Student: What surface of the target does the binder cover?

Tutor: The target is a knottin of the scorpion toxin type from Lupinus, possibly just one domain of the protein. The nanobody lays its CDR3 loop over some strands, the end of a helix and the adjoining loop. Every structure and verdict on binding here comes from computation, with nothing measured.

Student: The target sequence is MAEAFVKKMTLFIVVTLLVWKIQPAECNALNYPLSPCSQPDCMDNCKRILRELYIIGFCANISSCICIYI

The starting nanobody is QVQLQESGGGLVQAGGSLRLSCAASGSLFSNSFSGWYRQAPGKEREFVAGINSSGNTNYADSVKGRFTISRDNAKNTVYLQMNSLKPEDTAVYYCAVGQYDPDSRLFYNEGAYQYWGQGTQVTVSS

Computed backbone of the complex, before any changes:
């Protein structure tokens, strides 16, 4: 009873610590006005603006390009 | 459309001061950022100072403590106060604007700016 409880608590603590260390990558977004917005133009603008920080770019609508970055 | 006009350049002796102005002739969005760049003859254009709509600023190491960037949203104008000028500050100074509100890390990237002025000459004599 007490030994099984301690093992269960130890496993829970280890799993919790592992989950805490596995954090999602922090990402930032910026809204770049681009009218008309096309997928290639949005990606090209995001890459130019963000360079090594660039992750992805996509049109939210005909006049808005969303850039995701580190 | 935004058109930018720099003014306030000229000839000044070393140790002197100049104030550059950059007036926008279109509307600036409240979410905008501005920068000053300079290019000396035979050199690549370099970042001098940047400011965003929140008032966050950044400066090139070579001008820290001597130059101050500021903005007046009511006049749609960005300023560069240049004190303690040195001959190595001699260059054409360019104003640049982007109509979005970027992370301050982007101030150093020329590609982040959408609009550029024609430049104003600053000459510092020894």
């Amino acid at each position: 009873m007490a030994e099984a409880f301690v093992k269960k608590m130890t496993l829970f603590i280890v799993v919790t610590l592992l989950v805490w260390k596995i954090q999602p990558a922090e990402c930032n977004a910026l809204n770049y006005p681009l009218s008309p917005c096309s997928q290639p133009d949005c990606m090209d603008n995001c890459k130019r603006i963000l360079r090594e920080l660039y992750i992805i770019g996509f049109c939210a609508n005909i006049s808005s390009c969303i850039c995701i970055y580190i | 459309q935004v058109q930018l006009q720099e003014s306030g350049g000229g000839l000044v002796q070393a140790g002197g001061s100049l104030r550059l102005s950059c007036a926008a002739s279109g509307s600036l969005f409240s979410n905008s950022f501005s920068g000053w760049y300079r290019q000396a003859p035979g050199k690549e254009r370099e970042f001098v100072a940047g400011i965003n709509s929140s008032g966050n600023t950044n400066y090139a190491d070579s001008v820290k403590g001597r130059f101050t960037i500021s903005r007046d949203n009511a006049k749609n104008t960005v300023y560069l106060q240049m004190n303690s000028l040195k001959p190595e500050d001699t260059a054409v100074y360019y104003c640049a604007v982007g109509q979005y509100d970027p992370d301050s890390r982007l101030f150093y990237n020329e590609g982040a700016y959408q609009y550029w002025g024609q430049g104003t000459q600053v000459t510092v004599s020894s």

How are they numbered?

Tutor: Sequentially along each chain, without an antibody scheme. The starting nanobody is our reference until a design improves on it.

Student: The first design makes F29S, D103P, N109L and E110D. Binder Asp103 packs on target Tyr69, and Asn109 rests on target Arg51 while hydrogen bonding to the Arg48 and Ile49 backbone. Phe29, in CDR1, and Glu110 have no steady contacts. What happens?

Tutor: The set is predicted to be strongly beneficial and becomes the reference. Leu109 packs on target Leu50, Asp110 forms a salt bridge with Arg51, and Pro103 only grazes Tyr69. Binder Tyr100 trades target Ile49 for Pro33, and binder Leu106 gains Tyr69. Better hydrophobic packing and charge pairing may explain the gain, but no single mutation can take the credit.

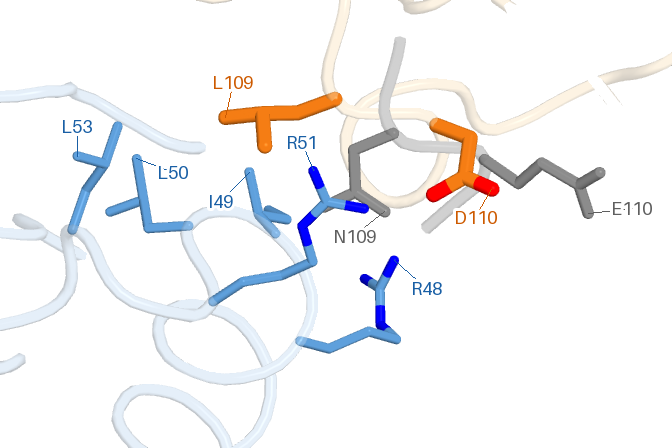
N109L and E110D beside target Arg48, Ile49, Leu50, Arg51 and Leu53, with old side chains gray, new ones orange and target residues blue. The close-ups each come from a single predicted structure, whose polar contacts are dashed; some don't hold up in repeat predictions, and the text doesn't count them.

Student: Binder Ala112 brushes target Ile49. What does A112V do?

Tutor: It is predicted to be strongly deleterious. Valine gains no packing, and binder Gly111 loses its backbone hydrogen bond to target Arg48, although binder Tyr108 gains one to Glu52. The branched side chain probably nudges the neighboring backbone out of place.

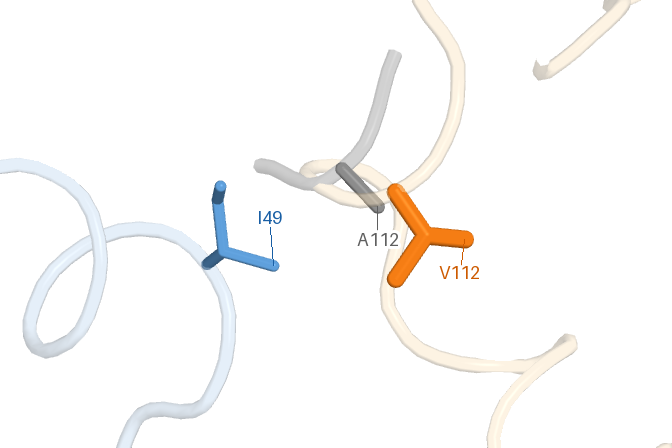
A112V next to target Ile49.

Student: And P102V, where the binder's proline lightly touches target Leu30?

Tutor: That is predicted to be beneficial, so it joins the reference. Val102 packs on Leu30, though binder Leu106 loses target Leu50. Valine's methyl groups may fit this exposed leucine better than the proline ring does.

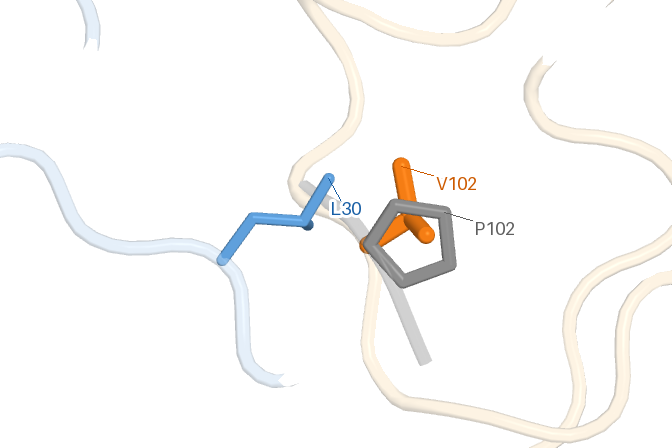
P102V with target Leu30.

Student: Next come Y100F, V102P, F107G and A112G. Binder Tyr100 packs on target Tyr32 and Pro33, and Val102 on Leu30. Ala112 grazes Ile49, while Phe107 has no steady partner.

Tutor: Together they are predicted to be highly deleterious, and no reliable pose emerges. The design undoes the helpful valine and adds glycines that could loosen the loop, but the causes can't be separated.

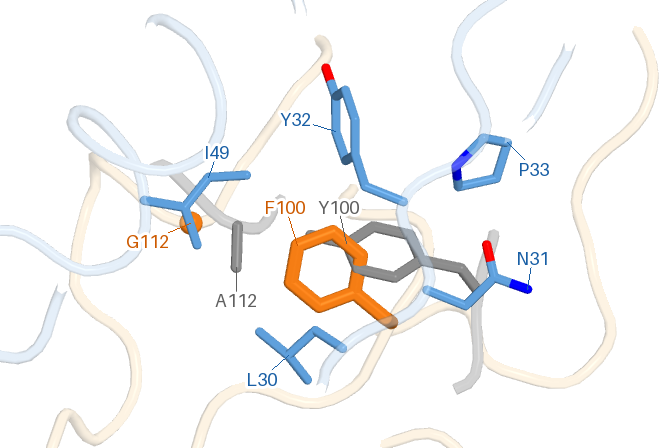
Y100F and A112G near target Leu30, Tyr32, Pro33 and Ile49.

Student: Binder Leu106 now lies against target Leu30 and Tyr69. How does L106P fare?

Tutor: A large deleterious effect is predicted, with the binder's placement left uncertain. Proline lacks leucine's reach and restricts the backbone, so both packing and loop shape may suffer.

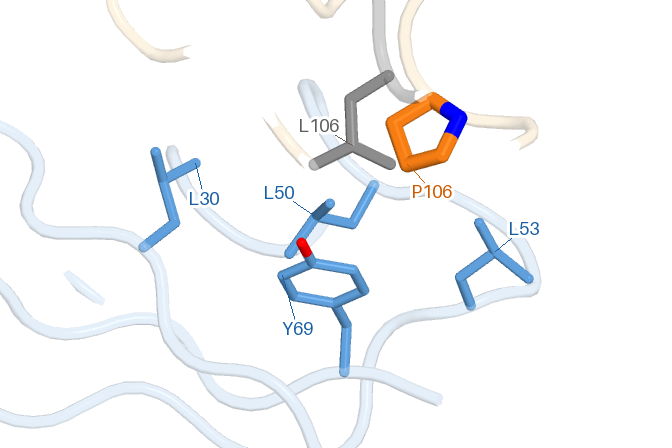
L106P amid target Leu30, Leu50, Leu53 and Tyr69.

Student: What about S104E? That binder serine has no steady contact with the target.

Tutor: It is predicted to be strongly deleterious. The glutamate makes no steady contact either, so the contacts don't explain this result.

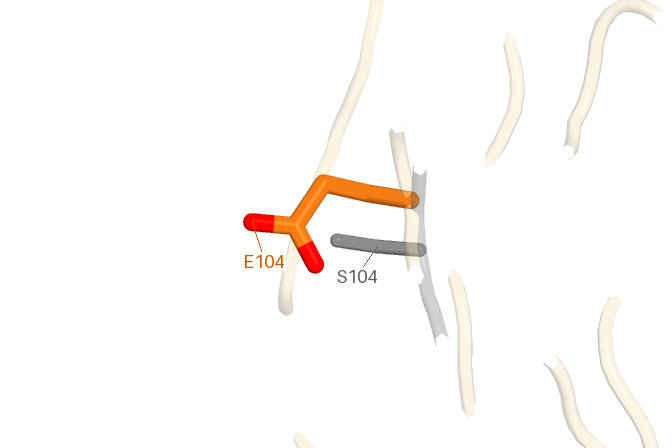
S104E, with no target residue close enough to draw.

Student: Q99N and D101E come together. Binder Gln99 skims target Pro33, and Asp101 skims Leu30.

Tutor: The pair is predicted to be beneficial and is carried into the reference. Both new residues keep the same faint contacts. Their altered lengths might suit the loop's shape, but the interface offers no clear reason, and neither mutation appears alone.

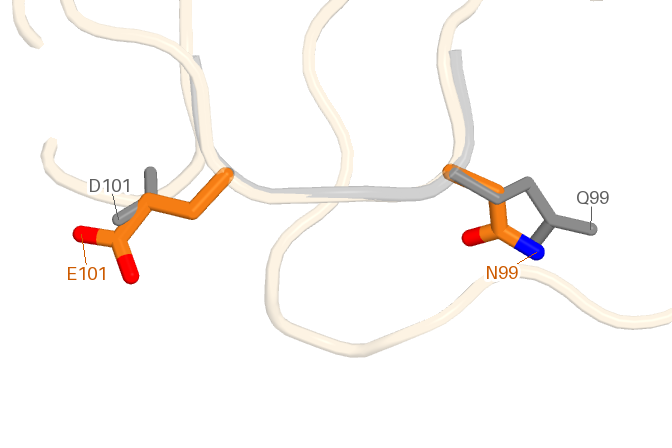
D101E and Q99N, with no target residue near enough to show.

Student: Now take E101M, L106I, L109R and Q114P. Binder Leu106 packs on target Leu30 and Tyr69, and Leu109 on Leu50. Glu101 grazes Leu30, and Gln114 grazes Tyr32 and Pro33.

Tutor: This combination is predicted to be strongly deleterious. Ile106 leaves its old partners for Leu50, while Met101 and Pro114 stay marginal. Arg109 hydrogen bonds to the Leu50 backbone, packs on Leu53 and forms a salt bridge with Glu52, but sits near the target's positive Arg51. Repulsion and lost leucine packing could outweigh those gains.

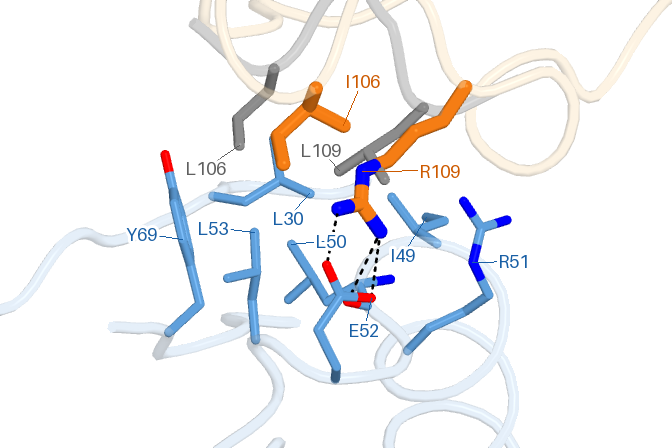
L109R and L106I with target Leu30, Leu50, Arg51, Glu52, Leu53 and Tyr69.

Student: What of R105V with A112W? Binder Arg105 packs on target Tyr69, and Ala112 just reaches Ile49.

Tutor: They are predicted to be very deleterious, leaving no trustworthy pose. Tryptophan probably crowds a spot where even valine fares poorly, and shortening residue 105 may cost the Tyr69 contact.

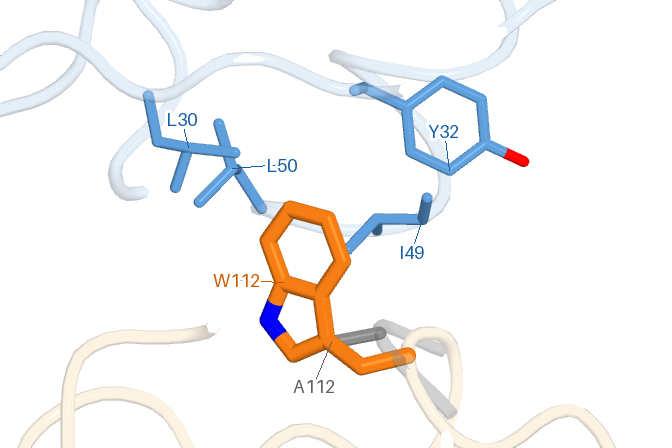
A112W among target Leu30, Tyr32, Ile49 and Leu50.

Student: Binder Gln114 sits at the fringe of target Tyr32 and Pro33. Does Q114D change anything?

Tutor: It is predicted to be neutral, so the reference stays. Asp114 packs on Tyr32, hydrogen bonds to it and forms a salt bridge with target Arg48. Perhaps the cost of stripping water from these charged groups cancels the gain.

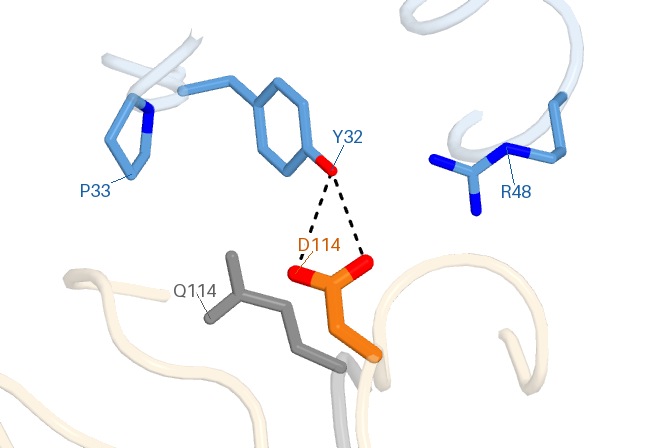
Q114D with target Tyr32, Pro33 and Arg48.

Student: How about Y100Q, at the binder tyrosine that lies on target Tyr32 and Pro33?

Tutor: The mutation is predicted to be sharply deleterious. Gln100 packs on Asn31 and Pro33 but loses Tyr32, and binder Leu106 comes off target Leu30. A flexible amide probably can't replace the broad ring face that this patch seems to suit.

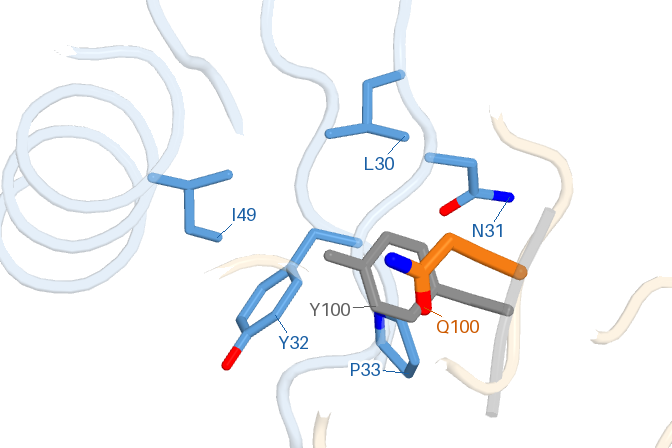
Y100Q beside target Leu30, Asn31, Tyr32, Pro33 and Ile49.

Student: Another design combines P103V, L106M, L109M and D110Y. The binder's leucines pack on target Leu30, Tyr69 and Leu50 as before. Pro103 brushes Leu30 and Tyr69, and Asp110 now only brushes Arg51.

Tutor: It is predicted to be strongly deleterious, and its binding position is unresolved. Methionines are hydrophobic but floppier than leucines, and losing proline could relax the loop further. Any of the mutations might be responsible.

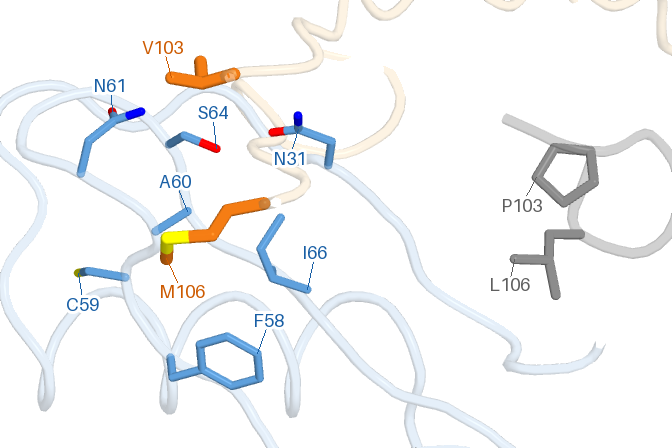
L106M and P103V, with the variant laid onto the earlier design's pose, near target Asn31, Phe58, Cys59, Ala60, Asn61, Ser64 and Ile66.

Student: And Y100W with Y108L? Binder Tyr100 covers target Tyr32 and Pro33, while Tyr108 skims Arg51, Glu52 and Leu53.

Tutor: Their effect is predicted to be strongly deleterious. Trp100 spreads across Leu30, Asn31, Tyr32, Pro33 and Ile49, and binder Pro103 packs on Leu30, but Leu108 has no steady contact. The larger ring may strain the fit, or Tyr108 may matter more than its light touch suggests.

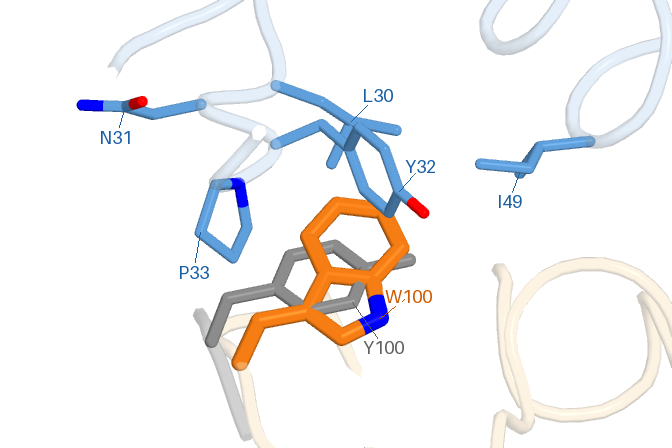
Y100W against target Leu30, Asn31, Tyr32, Pro33 and Ile49.

Student: Consider G111I and A112I. The backbone of binder Gly111 hydrogen bonds to target Arg48, and Ala112 grazes Ile49.

Tutor: The pair is predicted to be severely deleterious, with no dependable pose. As A112V suggests, this stretch probably needs small residues to bring its backbone up to the helix.

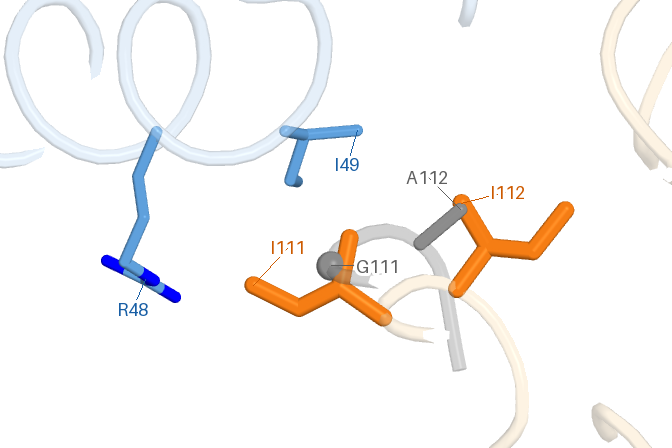
G111I and A112I by target Arg48 and Ile49.

Student: Binder Leu109 packs on target Leu50. What does L109I do?

Tutor: It is predicted to be strongly deleterious. Ile109 packs on Ile49 and Arg51 instead of Leu50. The side chains are isomers, but isoleucine branches nearer the backbone, so shape seems to matter here beyond hydrophobicity.

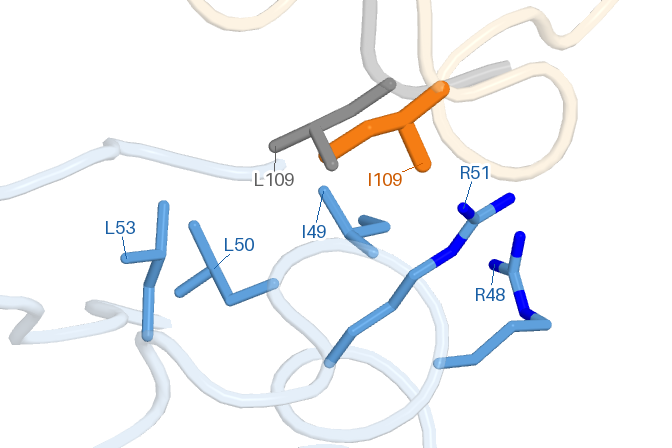
L109I with target Arg48, Ile49, Leu50, Arg51 and Leu53.

Student: Then there are Y100F, L106T, Y108R and D110H. Binder Tyr100 and Leu106 hold the target's strand residues, and Tyr108 and Asp110 lightly touch the loop around target Arg51.

Tutor: These are predicted to be highly deleterious, and the complex can't be placed with confidence. Threonine offers less hydrophobic surface, and the charge changes could repel Arg51. Phenylalanine at 100 again comes with other mutations, so its own effect is unknown.

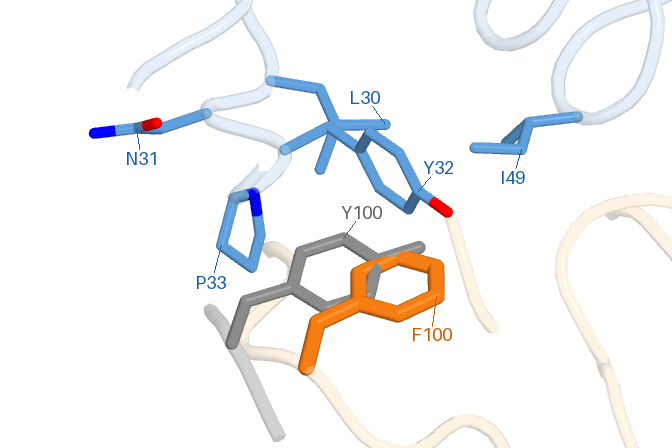
Y100F near target Leu30, Asn31, Tyr32, Pro33 and Ile49.

Student: What about Y100M, L106M, L109W and Q114Y? Binder Tyr100 packs on target Tyr32 and Pro33, Leu106 on Leu30 and Tyr69, and Leu109 on Leu50, with Gln114 at the edge of Tyr32 and Pro33.

Tutor: The design is predicted to be strongly deleterious and yields no convincing pose. Reshaping the main packing side chains all at once probably spoils the fit, even though the replacements are hydrophobic.

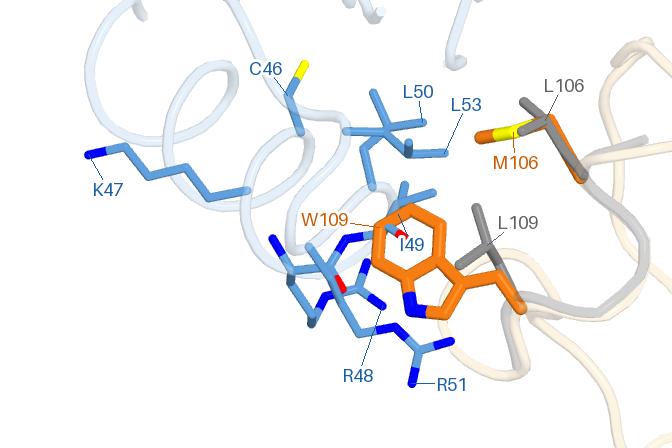
L106M and L109W, with the variant laid onto the earlier design's pose, near target Arg48, Ile49, Leu50, Arg51 and Leu53.

Student: And R105G with Q114D? Binder Arg105 rests on target Tyr69, and Gln114 grazes Tyr32 and Pro33.

Tutor: That is predicted to be deleterious, though less severely. Asp114 again engages Tyr32 and Arg48, and binder Tyr100 and Leu106 gain Leu30 and Leu50 respectively, but Gly105 has no steady contact. Since Q114D alone is predicted to be neutral, R105G is the likely cause, through lost packing or a looser loop.

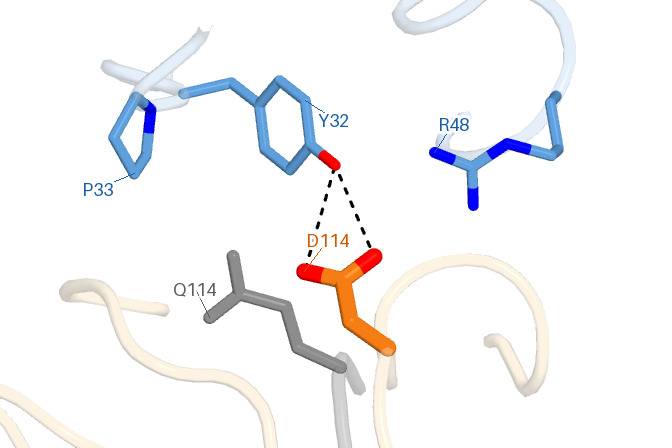
Q114D beside target Tyr32, Pro33 and Arg48.

Student: Which design comes out best overall?

Tutor: The one carrying F29S, Q99N, D101E, P102V, D103P, N109L and E110D. It is predicted to bind far better than the start, with a confidently modelled interface. Its sequence is QVQLQESGGGLVQAGGSLRLSCAASGSLSSNSFSGWYRQAPGKEREFVAGINSSGNTNYADSVKGRFTISRDNAKNTVYLQMNSLKPEDTAVYYCAVGNYEVPSRLFYLDGAYQYWGQGTQVTVSS

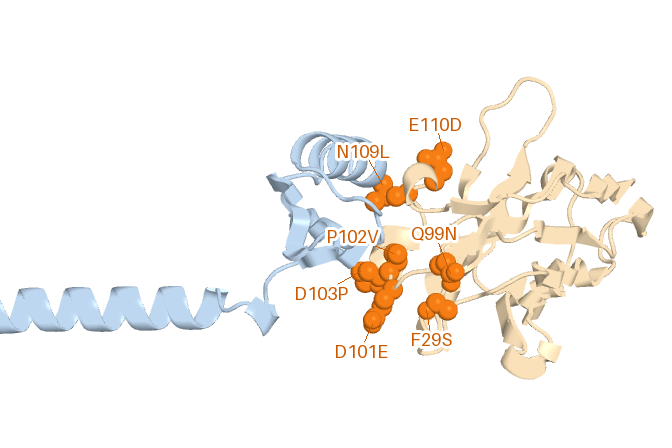
The whole final complex, with the target pale blue, the binder pale orange and side chains that differ from the start as orange spheres.

Student: So what does this target want from a binder?

Tutor: The predictions favor a closely fitted, largely hydrophobic CDR3. They favor tyrosine at 100 against target Tyr32 and Pro33, leucine at 106 against Leu30 and Tyr69, and leucine at 109 against Leu50. Arg105 supplies a long side chain to lie on Tyr69, and Gly111 hydrogen bonds through its backbone to Arg48. Beside these, valine is preferred to proline at 102, and alanine to valine at 112.

They disfavor bulk around 111 and 112, glutamine at 100, glutamate at 104, proline at 106 and even isoleucine at 109, and probably glycine at 105. Extra contacts, including a salt bridge at 114, bring no assured gain in predicted binding, so preserving the fit of those central residues comes first.